Side-chain replacements in a minibinder against a cyclic nucleotide-binding domain protein

The target was a cyclic nucleotide-binding domain-containing protein from Candidatus Desantisbacteria, possibly a single domain of it. Its site was a broad, largely hydrophobic surface of helices, strands and loops, interspersed with charged residues.

Target sequence: MAKKKSFTDISSVELHNLDAVLRGINFLAQFNLGELEKLIFRLKKISFKKGKTVVKEGEPGDSFYFISKGKVGVWIKKGLSKSLIRHLGPGEYFGEMALLTGSHRTATIIVEEDAEFFVLSKDNFREILLGNPFLMDMIMQTSEKRKTELIMEKGK

Starting binder, 65 residues with three helices: MKIDIDNEKDVKSFGLVILLFLFGGDEEVKRKSADFIRETLESKSKEDAKELLRKAIRALIEMFQ

This is the structural model for those sequences.
């Protein structure tokens, strides 16, 4: 059985990156990240096997997904068939467009390699973004790029 | 923007910024997240910055069940 790609091992590397940021702040140079590491390790993930559909084009949006492991394909309907727009991997996210617009899913997401996600509810996603312009700006930039990509693919 | 350590929504949003920094695959997202984290923590007292970090990570755990 294949060893789980260790998000815990990657978390050690990512904690090093956070440590570097904190050490750039003089009074935090000696901050002990061990406490935060224990908390970060407790974050829950949801697993999907290869071949599963995570969200389906046309359905109401109810969650935002951040990819911690695996690979997914982004598909759209073209007549009686479907077209692959792109792949998404660890560190990328999806599901934001339906939640930002209040409308339906704009693409179908299918798991290509066994995947794990951090999943945020619609209510939490909207509450957090409405209260944080920094996050809103970042998510909107991605959403606009993806909207353009969808329009171009549908016009082919 | 200014994170209010006593505002639950602000703390949750800061937690999500930390998540994007830790696990983001886009270098621009990671860089912007790092800048936001640095600026926010630099604006706080030593004790408040430490408390905010702990509160933000706990908020993440609560949001993801």
């Amino acid at each position: 059985m294949a060893k789980k790609k260790s998000f815990t091992d990657i978390s050690s590397v990512e904690l090093h990156n956070l440590d570097a940021v904190l050490r750039g702040i003089n009074f935090l140079a000696q901050f002990n990240l061990g406490e935060l590491e224990k908390l970060i390790f407790r974050l829950k993930k949801i697993s999907f096997k290869k071949g599963k559909t995570v969200v389906k084009e046309g359905e109401p949006g109810d969650s935002f997904y951040f990819i911690s492991k695996g690979k997914v394909g982004v598909w759209i309907k073209k007549g009686l068939s479907k077209s692959l727009i792109r792949h998404l991997g660890p560190g990328e996210y999806f599901g934001e467009m339906a939640l930002l617009t209040g409308s339906h899913r704009t693409a179908t997401i299918i798991v290509e390699e066994d995947a794990e996600f951090f999943v945020l509810s619609k209510d939490n996603f909207r509450e957090i973004l409405l209260g944080n312009p920094f996050l809103m700006d970042m998510i909107m930039q991605t959403s606009e790029k993806r909207k353009t990509e969808l329009i171009m693919e549908k016009g082919k | 923007m200014k994170i209010d350590i006593d505002n639950e929504k602000d703390v949750k949003s800061f937690g999500l910024v930390i998540l994007l920094f830790l696990f983001g695959g886009d270098e621009e997202v990671k860089r912007k997240s790092a800048d936001f984290i640095r600026e926010t923590l630099e604006s706080k007292s030593k004790e408040d910055a430490k408390e905010l970090l702990r509160k933000a990570i706990r908020a993440l755990i609560e949001m993801f069940q």

All structures and outcomes came from computational prediction, and none was measured experimentally. Each step replaced binder residues in the running best and was judged against it.

In step 1, phenylalanine in place of Leu20 was predicted to impair binding severely. The leucine, in helix 1, had rested against target Phe66, and the variant could not be placed reliably on the target. The larger ring may have been hard to accommodate in this particular sequence, although no contacts established that.

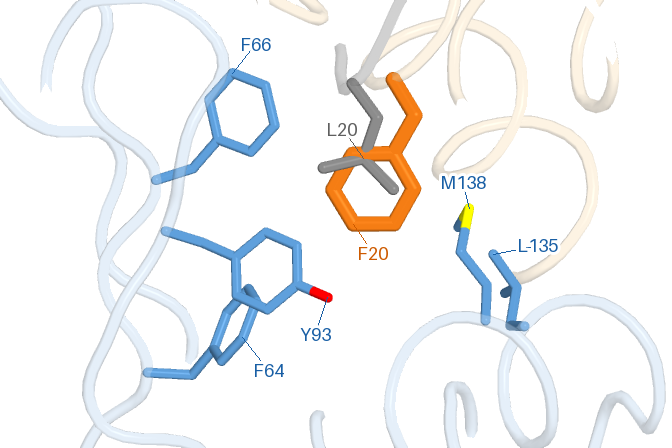
Phenylalanine (orange) in place of Leu20 (gray), with target residues including Phe66, Tyr93, Leu135 and Met138 (blue). Each close-up shows one of several predicted models, with close polar atoms joined by dashes; only those that persist from model to model count as bonds in the text.

Step 2 put tyrosine in place of Phe21, arginine in place of Ile37 and tyrosine in place of Leu53, and the modelled interface deteriorated sharply. Phe21 had contacted target Asn17, Leu18 and Val21, Ile37 had grazed Val21, and Leu53 had lain among target Leu22, Phe31 and Leu36. No dependable complex emerged, perhaps because polar groups suited these mostly nonpolar surroundings poorly.

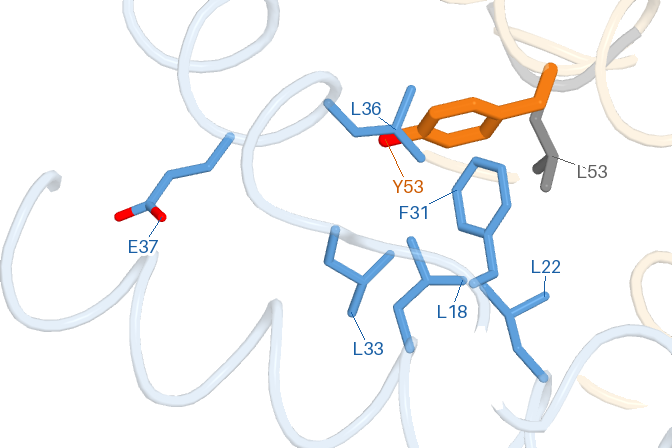
Tyrosine in place of Leu53, overlaid on the earlier pose, near target Leu22, Phe31 and Leu36.

With asparagine in place of Ile37 in step 3, predicted binding was greatly reduced. This helix 2 residue's marginal contact with target Val21 hardly explained the loss of a defined binding mode. Asparagine, polar and a poor helix former, may have disturbed the binder's own fold.

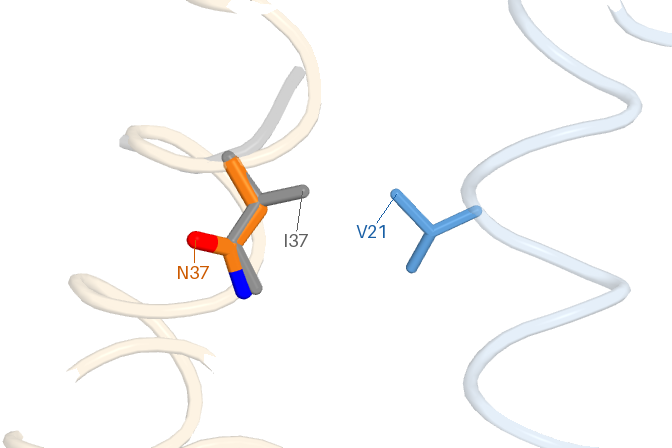
Asparagine in place of Ile37, overlaid on the earlier pose, beside target Val21.

Step 4 combined proline in place of Ile5, phenylalanine in place of Leu20 and threonine in place of Val29, and the modelled interface improved. Phe20 retained target Phe66 and also reached Tyr93, Leu135, Met138 and Ile139, apparently filling a hydrophobic pocket. Position 5 made no lasting target contact, and position 29 loosened its hold on target Met138. Because the same phenylalanine had been damaging alone, its effect evidently depended on one or both companions. All three were carried forward.

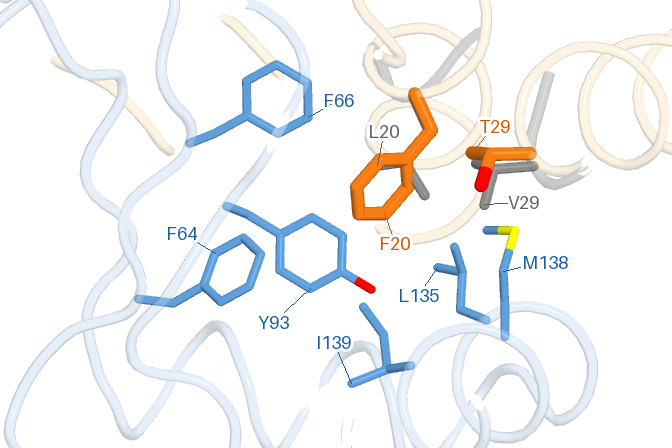
Phenylalanine in place of Leu20 and threonine in place of Val29, with target Phe66, Tyr93, Leu135, Met138 and Ile139.

Arginine in place of Leu41, in step 5, was predicted to be highly damaging. In the running best this helix 2 leucine only brushed target Leu22, yet the variant had no trustworthy placement. A long, charged side chain probably fitted badly among nonpolar neighbours.

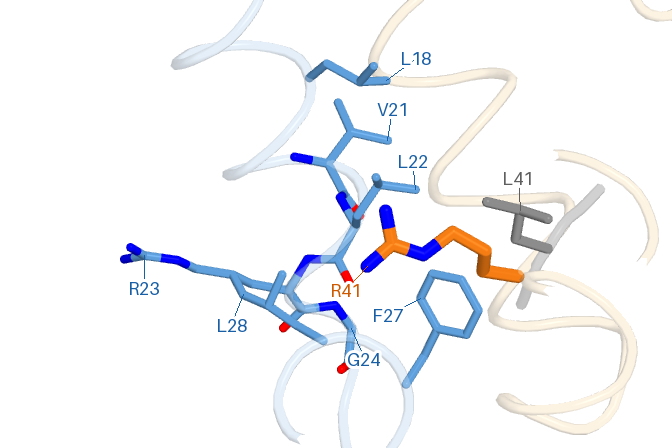
Arginine in place of Leu41, overlaid on the earlier pose, near target Val21, Leu22, Phe27 and Leu28.

Step 6 introduced threonine in place of Val17, glutamate in place of Lys46 and serine in place of Gln65, and predicted binding was reduced. Position 17 kept target Phe134 but lost Leu135, whereas position 46 still met target Phe27 and position 65 still skimmed target Lys44. A hydroxyl within a hydrophobic contact made Thr17 a plausible but unproven cause.

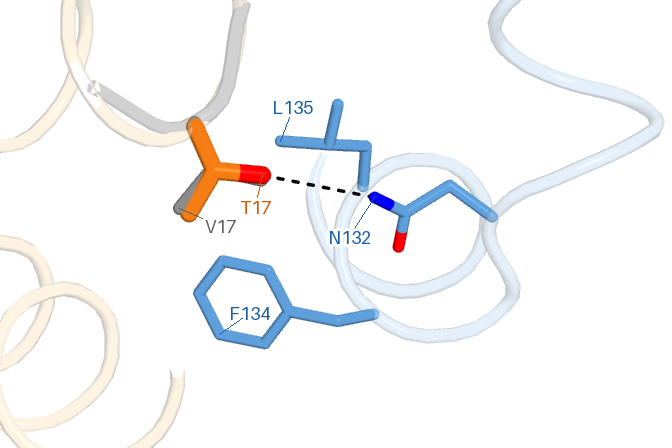
Threonine in place of Val17, with target Asn132, Phe134 and Leu135.

In step 7, isoleucine in place of Leu16, glutamate in place of Phe23 and leucine in place of Phe36 were predicted to impair binding greatly. Leu16 had touched target Ile128 and Leu135, Phe23 target Phe66 and Phe118, and Phe36 target Phe134. No reliable arrangement remained. A carboxylate against aromatic rings was probably costly, though the other replacements could have contributed.

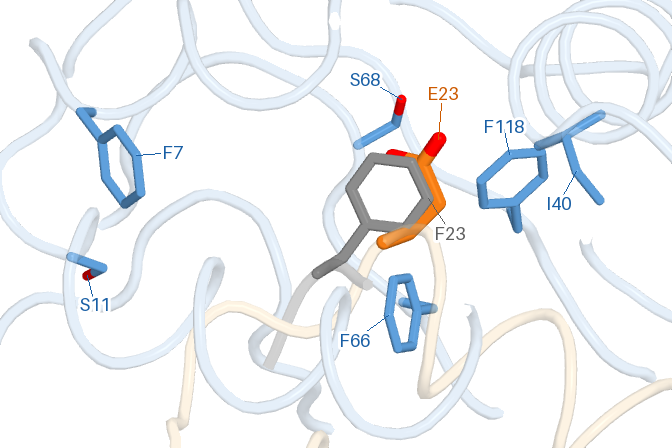
Glutamate in place of Phe23, with target Phe66, Ser68 and Phe118.

Serine in place of Gln65, alone in step 8, left predicted binding essentially unchanged. Either terminal residue made only glancing contact with target Lys44. The replacement was not kept, but it suggested that the loss in step 6 arose at position 17, position 46 or both.

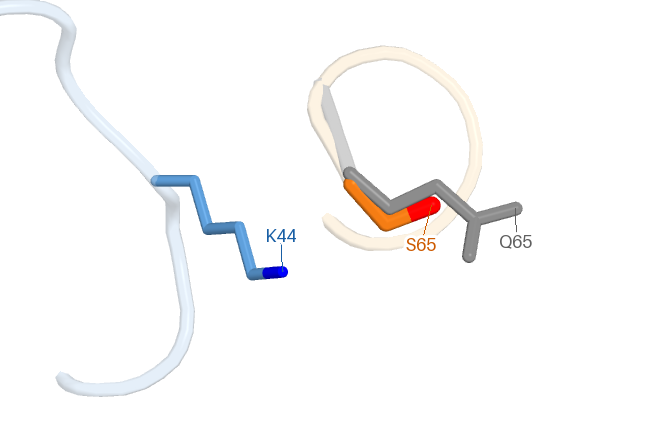
Serine in place of Gln65, beside target Lys44.

With methionine in place of Phe20, isoleucine in place of Ala49 and glutamine in place of Phe64 in step 9, the modelled interface deteriorated. Position 20 lost target Phe66, and position 49 shifted from target Phe27 to Phe31. Gln64 hydrogen-bonded to the backbone of target Lys44 but gave up Phe118, Val119 and Leu120. The new bond seemingly could not offset the lost aromatic packing.

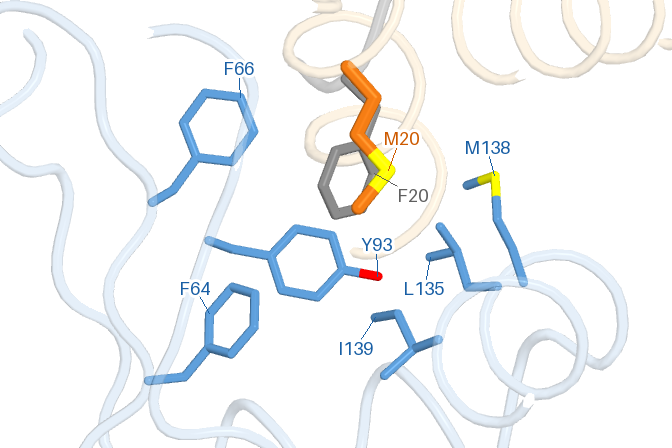
Methionine in place of Phe20, with target Phe66, Tyr93, Leu135, Met138 and Ile139.

In step 10, isoleucine in place of Lys9 was predicted to be advantageous. Both side chains lay against target Glu127, so the contacts did not explain the gain, although a compact nonpolar residue may have sat better on this part of helix 1. Ile9 joined the running best.

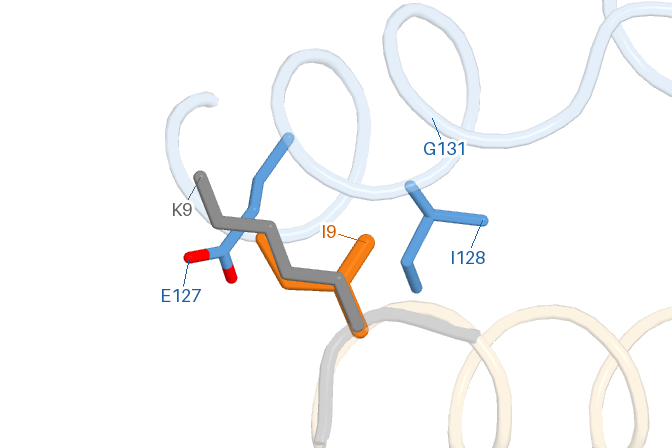
Isoleucine in place of Lys9, with target Glu127, Ile128 and Gly131.

Step 11 brought tryptophan in place of Leu19, leucine in place of Phe36 and histidine in place of Arg54, and predicted binding was sharply reduced. The original residues had engaged target Phe118, Phe134 and Glu35, respectively, the last through a salt bridge. With no credible complex to inspect, crowding, weaker aromatic packing and a lost charge pair all remained possible causes.

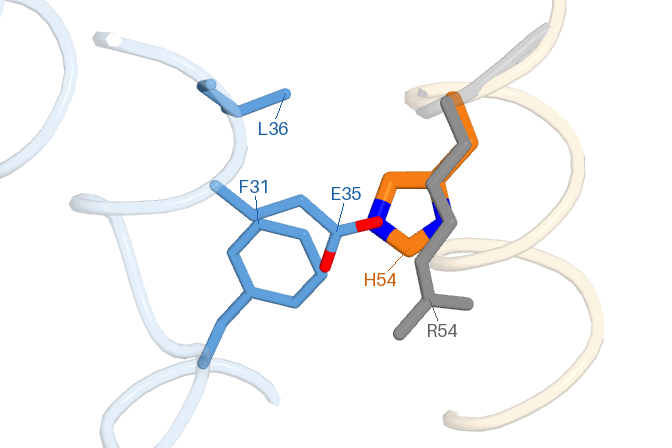
Histidine in place of Arg54, overlaid on the earlier pose, near target Phe31, Glu35 and Leu36.

Alanine in place of Lys12, alanine in place of Phe21 and glutamate in place of Ile61, together in step 12, were predicted to improve binding. Position 12 lost a salt bridge to target Glu127 but kept Ile128. Position 21 withdrew from target Asn17 and Leu18 and scarcely reached Val21, while position 61 kept target Leu43 but lost Leu39 and Arg42. Elsewhere, binder Phe23, Ile57 and Met63 gained target Ser68, Leu43 and Asn124, respectively, as some other contacts lapsed. The binder may have settled differently, but the contacts gave no clear explanation. All three replacements were retained.

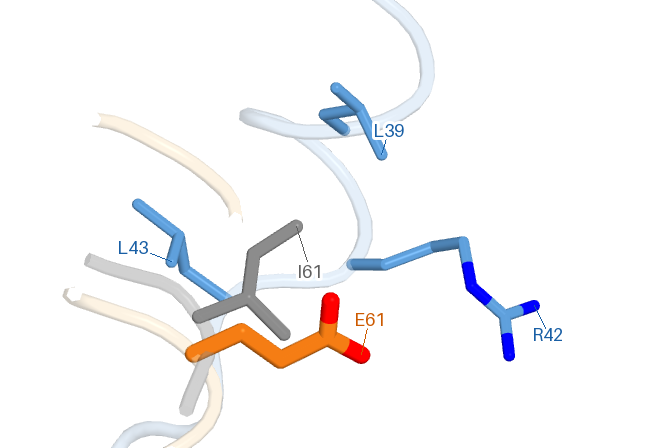
Glutamate in place of Ile61, with target Leu39, Arg42 and Leu43.

Step 13 put lysine in place of Leu19, and the modelled interface deteriorated severely. The leucine had nestled against Phe66 and Phe118 on the target's strands, and the variant found no convincing orientation. Burying a charge against those rings was the likely penalty.

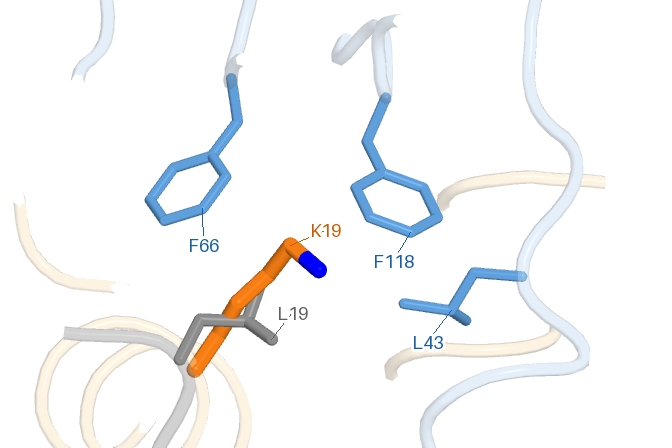
Lysine in place of Leu19, with target Leu43, Phe66 and Phe118.

In step 14, asparagine in place of Ile9, glutamine in place of Gly24 and leucine in place of Lys32 were predicted to be very damaging. Ile9 had met target Glu127, Gly24 had just reached target Gly91, and Lys32 had lain along target Phe134. The variant's placement was uncertain. Its loop may have needed glycine's backbone freedom, but that replacement was not isolated.

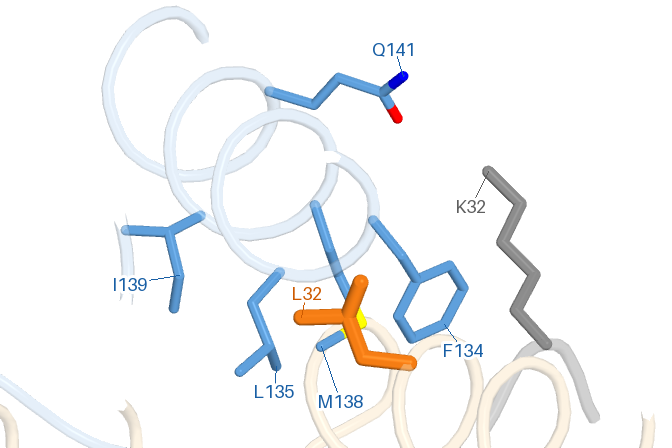
Leucine in place of Lys32, overlaid on the earlier pose, near target Phe134, Met138 and Gln141.

With arginine in place of Lys32 in step 15, predicted binding was improved. From helix 2, the arginine preserved the contact with target Phe134 and added packing against Met138, a salt bridge to Asp137 and a hydrogen bond to Gln141. Its longer reach and broad guanidinium group probably engaged partners that lysine had missed. Arg32 was carried forward.

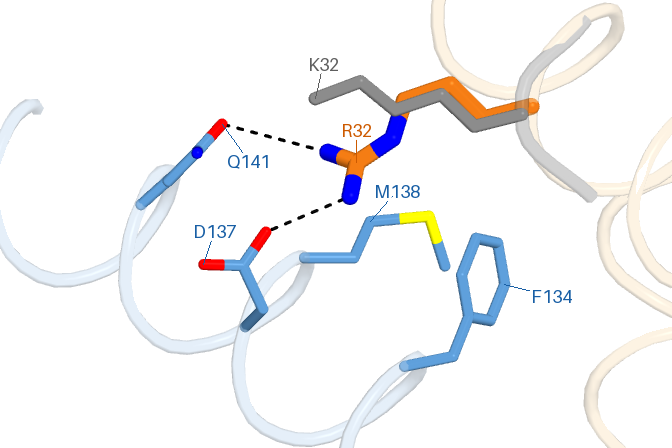
Arginine in place of Lys32, with target Phe134, Asp137, Met138 and Gln141.

Step 16 combined methionine in place of Leu16, lysine in place of Glu51 and serine in place of Gln65, and was predicted to impair binding severely. Leu16 had contacted target Leu135, while Glu51 had no stable target partner. Gln65 by then lay against target Val119 and Ser121, with a backbone hydrogen bond to Val119, so its earlier tolerance of serine may no longer have held. No reliable complex was obtained, and the cause remained unresolved.

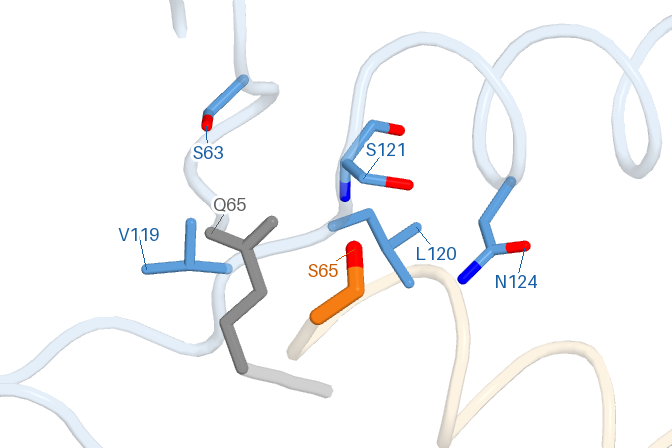
Serine in place of Gln65, overlaid on the earlier pose, near target Val119, Leu120 and Ser121.

The best design overall came from step 15 and carried Pro5, Ile9, Ala12, Phe20, Ala21, Thr29, Arg32 and Glu61. Its interface was modelled with confidence, and predicted binding was greatly improved over the start.

Final binder: MKIDPDNEIDVASFGLVILFALFGGDEETKRRSADFIRETLESKSKEDAKELLRKAIRALEEMFQ

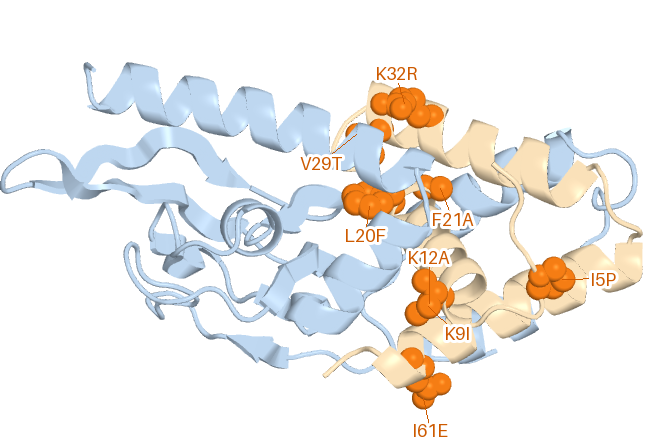
The final complex, with the target pale blue, the binder pale orange and side chains that differ from the start as orange spheres.

Overall, the predictions favored a hydrophobic face on helix 1, with Leu19, Phe20 and Phe23 around target Phe66, Tyr93 and Phe118, and Leu16 and Val17 against target Leu135. Phe20 was favored only alongside its companion replacements. On helix 2, they favored arginine at position 32, facing target Asp137 and Gln141, and nonpolar residues at positions 37 and 41. The best design also kept Phe36 against target Phe134, Leu53 and Ile57 against nonpolar helical residues, Arg54 paired with target Glu35, and Phe64 against target Phe118 and Leu120, although none of these was tested alone. Small residues sufficed at positions 12 and 21 in the combination tried. The predictions most clearly disfavored positive charge at positions 19 and 41 and asparagine at 37, and more tentatively the loss of aromatic rings at 23, 36 and 64 or of the loop glycine at 24.